Changing a minibinder against archaeal ribosomal protein uS15

The target is uS15, a protein of the small ribosomal subunit, here from Archaea. The binder is a 63-residue miniprotein with three helices.

Target sequence: MARMHSKKRGKSGSKKPTTREVPDWVEFAPADVEKMVVDLGNKGMSSATIGMILRDEHGIPSVKNICKKGVTKVLTTGGVKIEYPEDLMSLIKKAVGMRKHITKNNKDASNKTKLVHVESKIRRLVLYYTRVGRLPADWKYNPEQAALIVK

Starting binder: SEEAYELVFILMMLAMDVLEENDDDESAEELLRAIDEFFENDGSEEDFEEVLEAAREFLEDNS

Folding the sequences together gives this model.
Amino acid sequence: MARMHSKKRGKSGSKKPTTREVPDWVEFAPADVEKMVVDLGNKGMSSATIGMILRDEHGIPSVKNICKKGVTKVLTTGGVKIEYPEDLMSLIKKAVGMRKHITKNNKDASNKTKLVHVESKIRRLVLYYTRVGRLPADWKYNPEQAALIVK
Amino acid sequence: SEEAYELVFILMMLAMDVLEENDDDESAEELLRAIDEFFENDGSEEDFEEVLEAAREFLEDNS
């Protein structure tokens, strides 16, 4: 079953060097890598494209190993805004509201089932949008932080 | 191919809506599995053909 499907596109980071720290052969300091990521993001490049450019043109195998934060965090810290698609935002707002209701009425099994369905839709939309570059490739849905996304 | 991605996205939304109303619909589940593979393999043409095949069964079952 799992071997029939490649379900972990880029999430495990299995393609990067096995070294866990900044390797001696890396020519760039962490701040230089961060600047390159922000510069490329300001040009409109997706996080996946940025990672590929850094590997292919500059020999930088993993931004997270060098900068201790993923490409998405570097982009956000550098002021590159993430715009969420309207359909994804609507589903997240719905899930946040349902989660608040269930916290007050923890015996409402029907709403718990409906929440599972809404969050399944969210996860599939995230999968699509990370593949097409509308979301950073390392973006994850976190129910506990979802209220911050929706205001 | 951007057109393939858009078609697959539409099919995904339709199948998810069907599963919301009927969570044991086998053709919708099979279509979503083919779509998951398509996205995991970055839109390969082989996986796209599998999505179209599963979509045909899904649409016939839910027409």

The site lies on the target's helices. It combines basic residues (Lys94, Lys121, Arg124, Arg131), hydrophobic and aromatic ones (Leu125, Leu127, Tyr128, Tyr129, Val132), His117 and the acidic Asp87. All structures and binding outcomes here are computed predictions, not measurements. Each trial is compared with the parent, the best design so far.

Trial 1 makes F9Y in the binder's first helix. The starting design has no reliable placement on the target, so Phe9 has no contacts to describe. Bottom line on F9Y: improved predicted binding. Tyr9 hydrogen-bonds to the target's Asp87 and rests against Leu125 and Tyr128. Tyrosine is phenylalanine plus a hydroxyl, so that polar tip probably fixes the binder in place while the ring covers nonpolar surface. This variant becomes the parent.

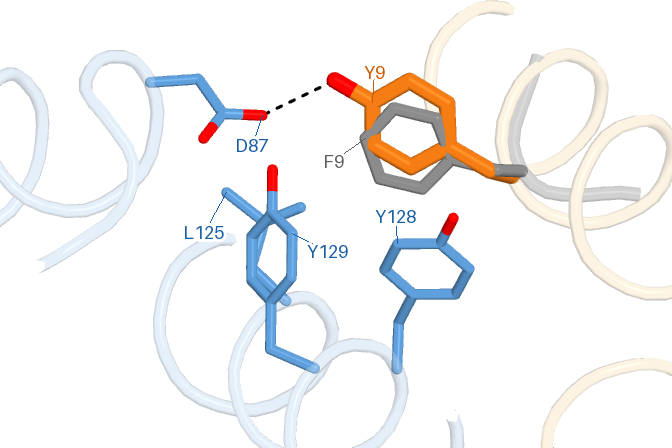
F9Y near Asp87, Leu125, Tyr128 and Tyr129, with the old side chain gray, the new one orange and target residues blue. Here and below, any dashes link polar atoms that lie close in one sampled model; some don't hold up in repeat predictions, and the text doesn't count them.

Trial 2 makes Y5H, one turn earlier, where the binder's Tyr5 lies against the target's Tyr128, Arg131 and Val132. Probably, Y5H leaves the binder holding the target less tightly in the model. His5 keeps only Val132, although the binder's Met12 gains contact with Tyr128. The smaller, more polar ring seems to cover less of this patch. Tyr5 stays.

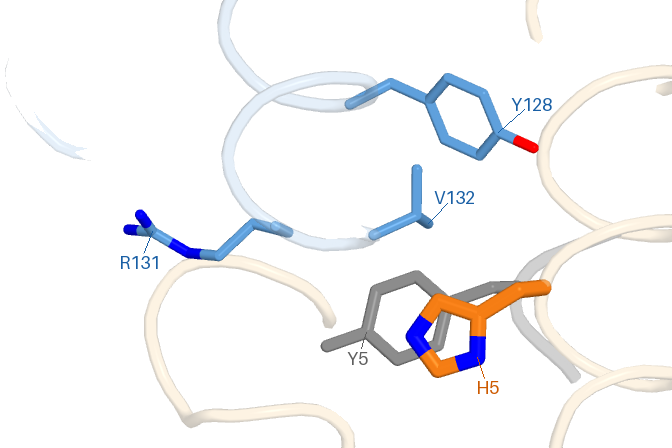
Y5H beside the target's Tyr128, Arg131 and Val132.

Trial 3 makes Y9F+E20M. The binder's Tyr9 touches Asp87, Leu125 and Tyr128, and its Glu20 forms a salt bridge with the target's Lys121. So here's the deal with this variant: it is predicted to bind much worse. It no longer settles into a dependable position. Both changes remove a polar link. Trial 1 suggests that losing the hydroxyl could be enough, and the cost of Met20 cannot be separated out. Neither is kept.

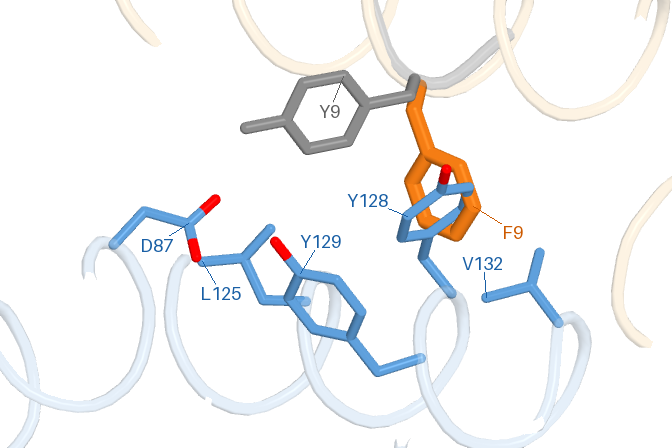
Y9F laid onto the earlier design's pose, near the target's Asp87, Leu125 and Tyr128.

Trial 4 makes E50V in the third helix, where Glu50 has no lasting contact with the target. In this model, E50V appears to leave the binder about as good at binding as before. Val50 also makes no lasting contact, which likely explains the result. The binder's Tyr9 loses touch with Leu125 at no evident cost. The parent stands.

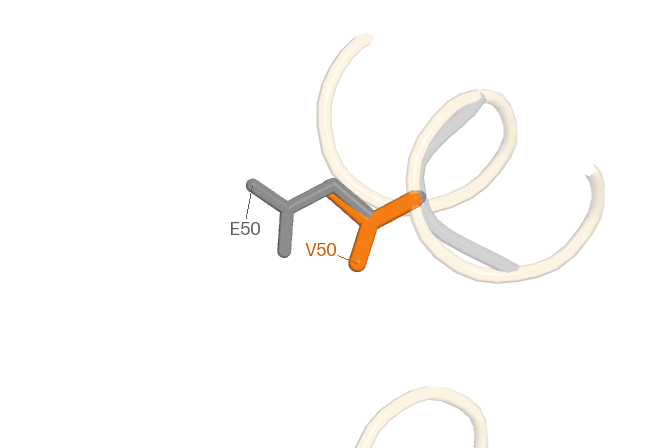
E50V, with the old binder laid onto the new pose and no target residue near enough to draw.

Trial 5 makes M16F in the first helix, where Met16 leans on the target's Lys121 and Arg124. For the M16F variant, the predicted strength of binding grows greatly. Phe16 touches the same residues, so the contacts alone do not explain the gain. Lysine and arginine have long hydrocarbon stems, and a flat, rigid ring may cover them better than flexible methionine, perhaps also attracting their positive charges to its face. M16F joins the parent.

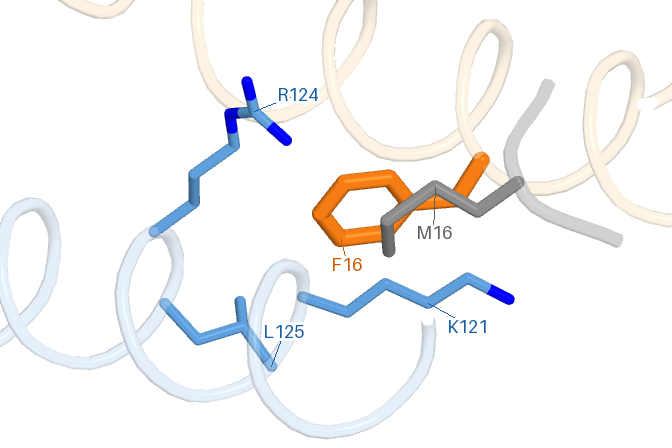
M16F with the target's Lys121, Arg124 and Leu125.

Trial 6 makes D23P+F39L. The binder's Asp23, in a loop, grazes the target's His117. Its Phe39, in the second helix, sits against Leu127 and Tyr128 and has a backbone hydrogen bond to Arg131. Owing to D23P+F39L, the modelled complex strengthens. Pro23 still only brushes His117, while Leu39 keeps the old contacts and also nestles against Arg131.

Elsewhere, the binder's Glu29 gains a salt bridge with Arg124, Tyr5 gives up Arg131 but gains a backbone hydrogen bond to Tyr128, and Met12 shifts from Leu125 to Tyr128. Leucine may let the helices seat better, or proline may stiffen the loop; neither is tested alone. Both are carried forward.

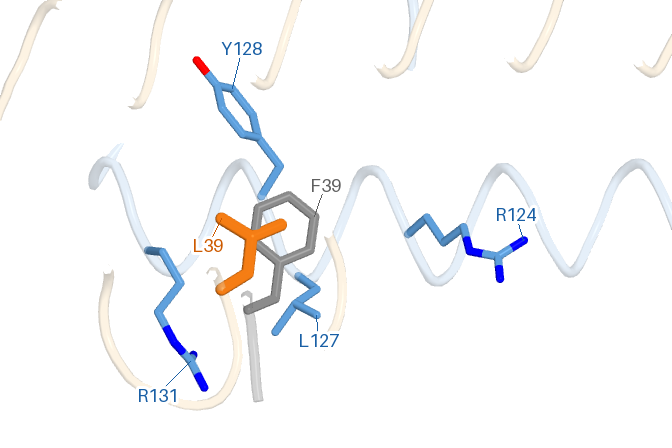
F39L among the target's Arg124, Leu127, Tyr128 and Arg131.

Trial 7 makes E20D, shortening the binder side chain that pairs with the target's Lys121. Bottom line on E20D: predicted binding is essentially unaffected. Asp20 keeps the salt bridge, presumably because the flexible lysine can reach either acid. The parent keeps Glu20.

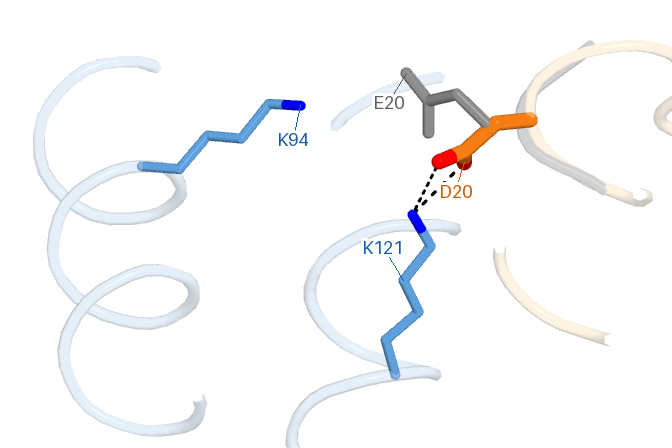
E20D near the target's Lys94 and Lys121.

Trial 8 makes Y5H+L59S. The binder's Tyr5 now touches Tyr128 and Val132, with its backbone bonded to Tyr128, while Leu59 in the third helix has no regular target partner. Probably, the pair leaves the binder holding on about as tightly in the model. His5 retains only Val132, and Ser59 finds no partner. Y5H may cost less than in trial 2 because Tyr5 no longer has Arg131 to lose, or because the improved parent depends on it less. Neither change is adopted.

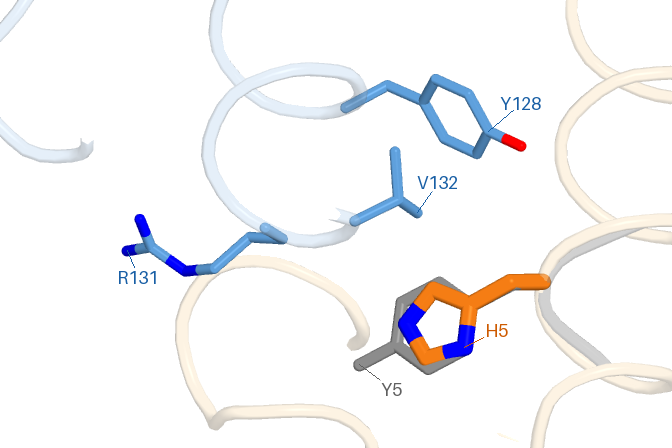
Y5H shown with the target's Tyr128, Arg131 and Val132.

Trial 9 makes D42G in the loop after the second helix, where Asp42 forms a salt bridge with the target's Arg131. So here's the deal with D42G: the variant is expected to bind about the same. Gly42 has no side chain, and the bridge is gone. A charge pair at an interface's edge often contributes little, since water competes for both partners, and that may apply here. Asp42 remains.

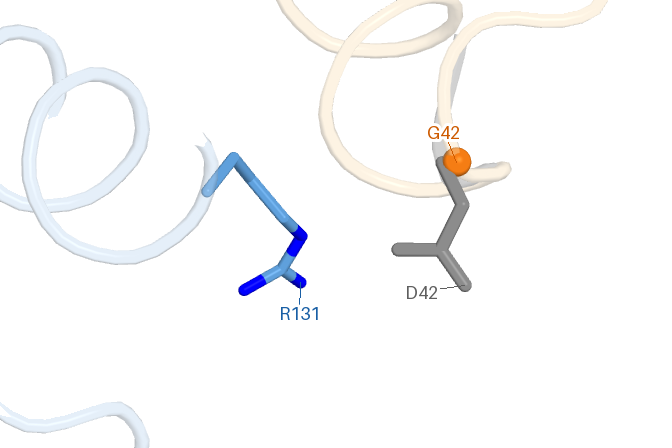
D42G next to the target's Arg131.

Trial 10 makes Y5H+E20D, altering the binder residue beside Tyr128 and Val132 and the one paired with Lys121. In this model, the variant appears no better or worse at binding. His5 touches Val132 and this time keeps the backbone hydrogen bond to Tyr128, and Asp20 keeps its salt bridge. As trial 8 lacks that backbone bond with a similar outcome, it seems dispensable. The parent is unchanged.

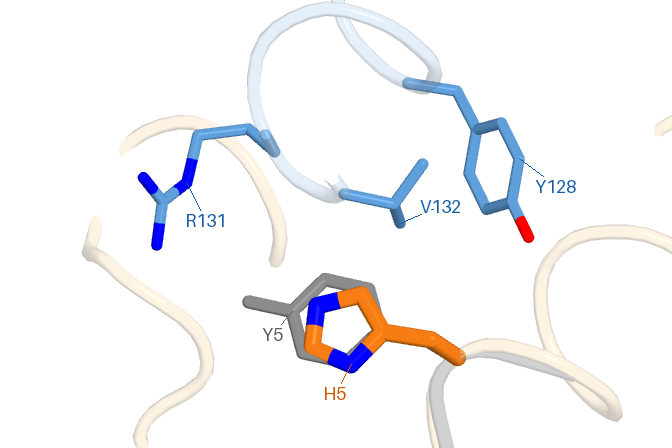
Y5H near Tyr128, Arg131 and Val132 of the target.

Trial 11 makes E30R in the second helix, where Glu30 does not consistently reach the target. For the E30R variant, the predicted strength of binding persists. Nor does Arg30, so the reversed charge is probably too distant from the basic site to matter. It is not kept.

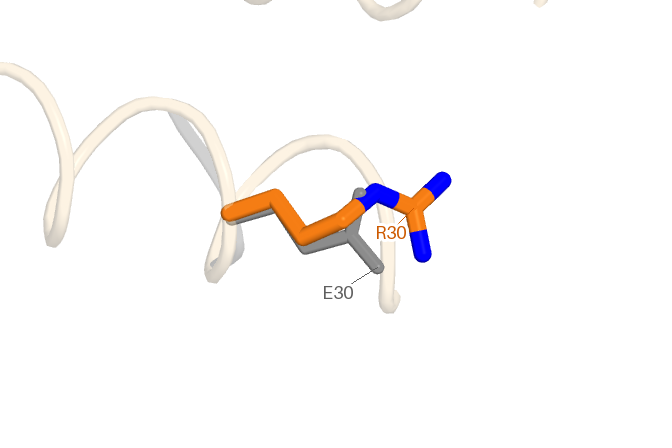
E30R, with no target residue close enough to draw.

Trial 12 makes E37R farther along that helix, at another glutamate without a stable target contact. With E37R, the modelled complex stays about as strong as before. Arg37 finds no partner either, and likely faces solvent, where either charge is comfortable. Glu37 stays.

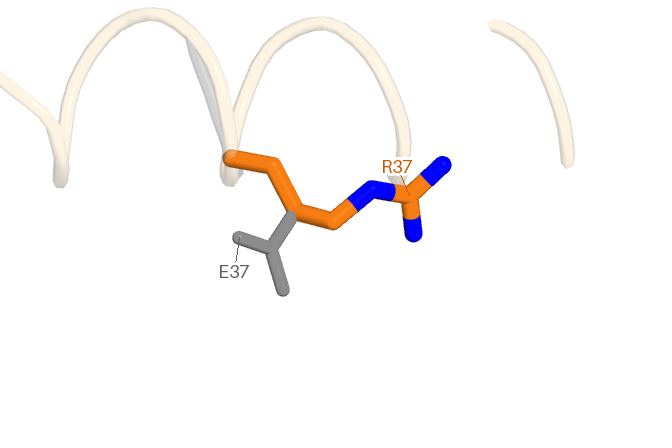
E37R, which has no target residue within drawing range.

Trial 13 makes N22D in the loop after the first helix, where Asn22 has no persistent target contact. Bottom line on N22D: little change in predicted binding. Asp22 forms no salt bridge, suggesting that extra negative charge does little unless it is well placed. The parent stands.

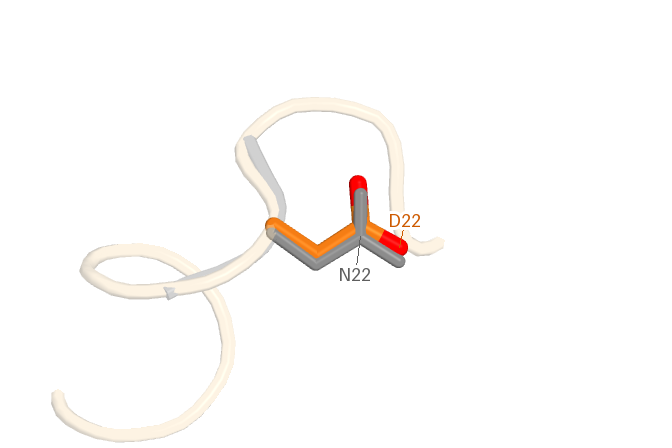
N22D, with no nearby target residue to show.

Trial 14 makes E40N in the second helix, where Glu40 rests against the target's Leu127. Probably, E40N leaves the computed grip about as tight as before. Asn40 still touches Leu127, so this contact apparently needs no charge. The change is set aside.

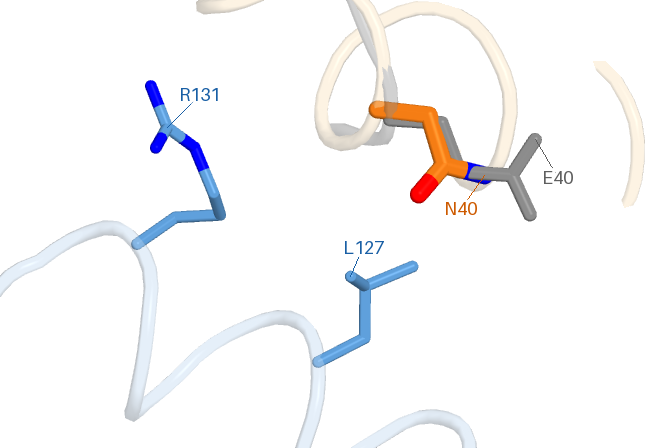
E40N beside the target's Leu127 and Arg131.

Trial 15 makes E30R+S44P, in the second helix and the following loop, where neither old residue holds a target contact. So here's the deal with this variant: it is predicted to bind much as the parent does. Arg30 and Pro44 also stay clear of the interface, and the loop seems to tolerate proline's rigidity. Neither is retained.

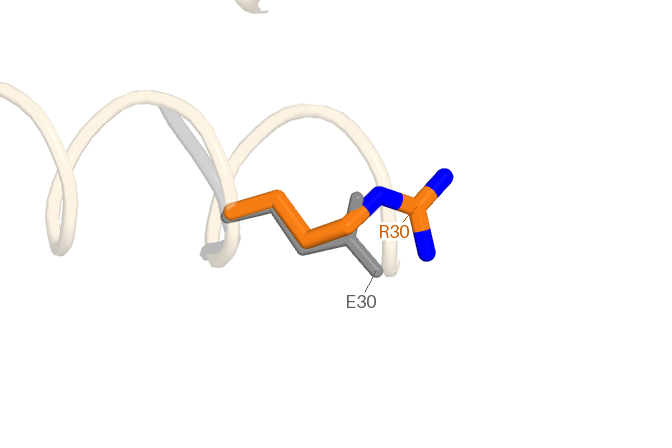
E30R, drawn without target residues because none is close enough.

Trial 16 makes Y9K+E20D. The binder's Tyr9 hydrogen-bonds to Asp87 and lies against Leu125 and Tyr128, and its Glu20 pairs with Lys121. In this model, the variant appears to bind about equally well. Lys9 forms a salt bridge with Asp87, hydrogen-bonds to the target's Tyr129 and still touches Leu125 and Tyr128. Asp20 keeps its bridge, and Met12 moves from Tyr128 to Leu125. Lysine plausibly imitates tyrosine by offering a nonpolar stem with a hydrogen-bond donor at its tip. The parent is unchanged.

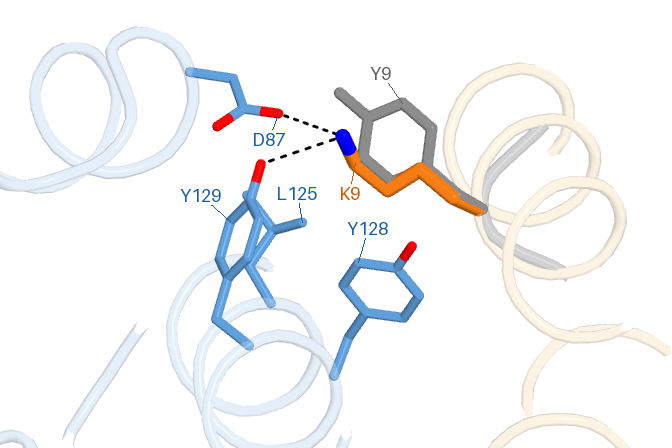
Y9K among the target's Asp87, Leu125, Tyr128 and Tyr129.

Trial 17 makes Y9H+D42E, replacing the binder's partner for Asp87, Leu125 and Tyr128 and its salt bridge partner for Arg131. For this variant, the predicted strength of binding holds roughly steady. His9 hydrogen-bonds to Asp87 and Tyr129 and touches Tyr128. It loses Leu125, which the binder's Met12 and Phe16 now reach, perhaps compensating. Glu42 only skims Arg131, and Glu40 leaves Leu127. The polar link to Asp87, shared by tyrosine, lysine and histidine but not phenylalanine, looks like the essential feature. Neither change is kept.

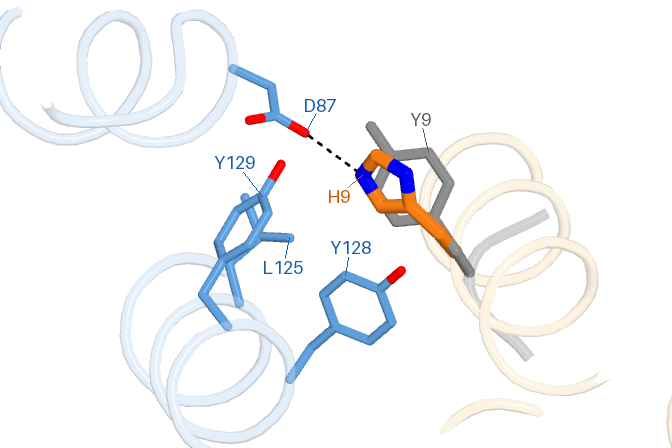
Y9H with the target's Asp87, Leu125, Tyr128 and Tyr129.

Trial 18 makes R33A+E40V in the second helix, where Arg33 just brushes the target's Arg124 and Glu40 rests on Leu127. With R33A+E40V, the modelled complex stays about as stable as before. Ala33 grazes Arg124, and Val40 makes only faint contact with Leu127 and Arg131. Both positions seem too peripheral to matter much, and the parent stands.

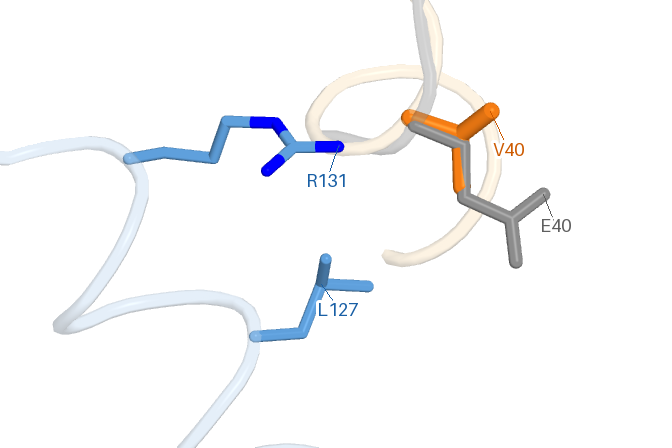
E40V near the target's Leu127 and Arg131.

The best design is therefore F9Y+M16F+D23P+F39L, from trial 6. It has a confidently modelled interface and is predicted to bind far better than the start.

Final binder: SEEAYELVYILMMLAFDVLEENPDDESAEELLRAIDEFLENDGSEEDFEEVLEAAREFLEDNS

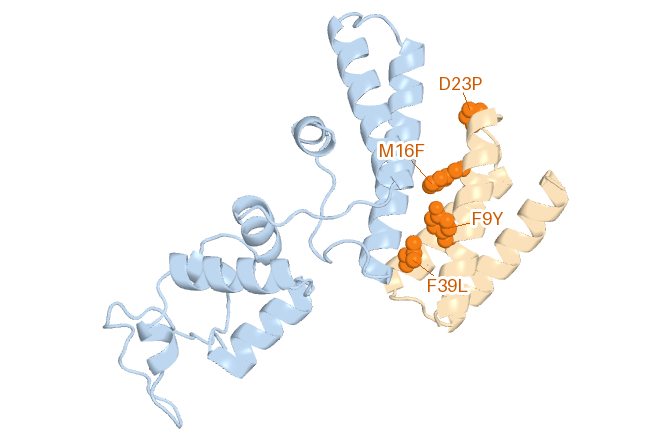
The whole final complex, with the target pale blue, the binder pale orange and side chains that differ from the start as orange spheres.

The predictions favor a binder that meets this target with its first two helices. Position 9 should donate a hydrogen bond to the target's Asp87 while covering Tyr128: tyrosine does so, and lysine and histidine appear comparable. Position 16 favors phenylalanine over methionine against Lys121 and Arg124. Leu39, against Leu127, Tyr128 and Arg131, is favored together with Pro23. Tyrosine is the safer choice at position 5, beside Val132, although the improved parent tolerates histidine.

Around these, the binder's Met12 and Leu32 lie against the target's Arg124, and Glu29 and Asp36 balance its charge, though none was varied. Either acid at position 20 pairs with Lys121, while the bridge from Asp42 to Arg131 appears optional. The predictions argue against phenylalanine at position 9, give no support for dropping the acid at position 20, and show no gain from the changes tried away from the interface.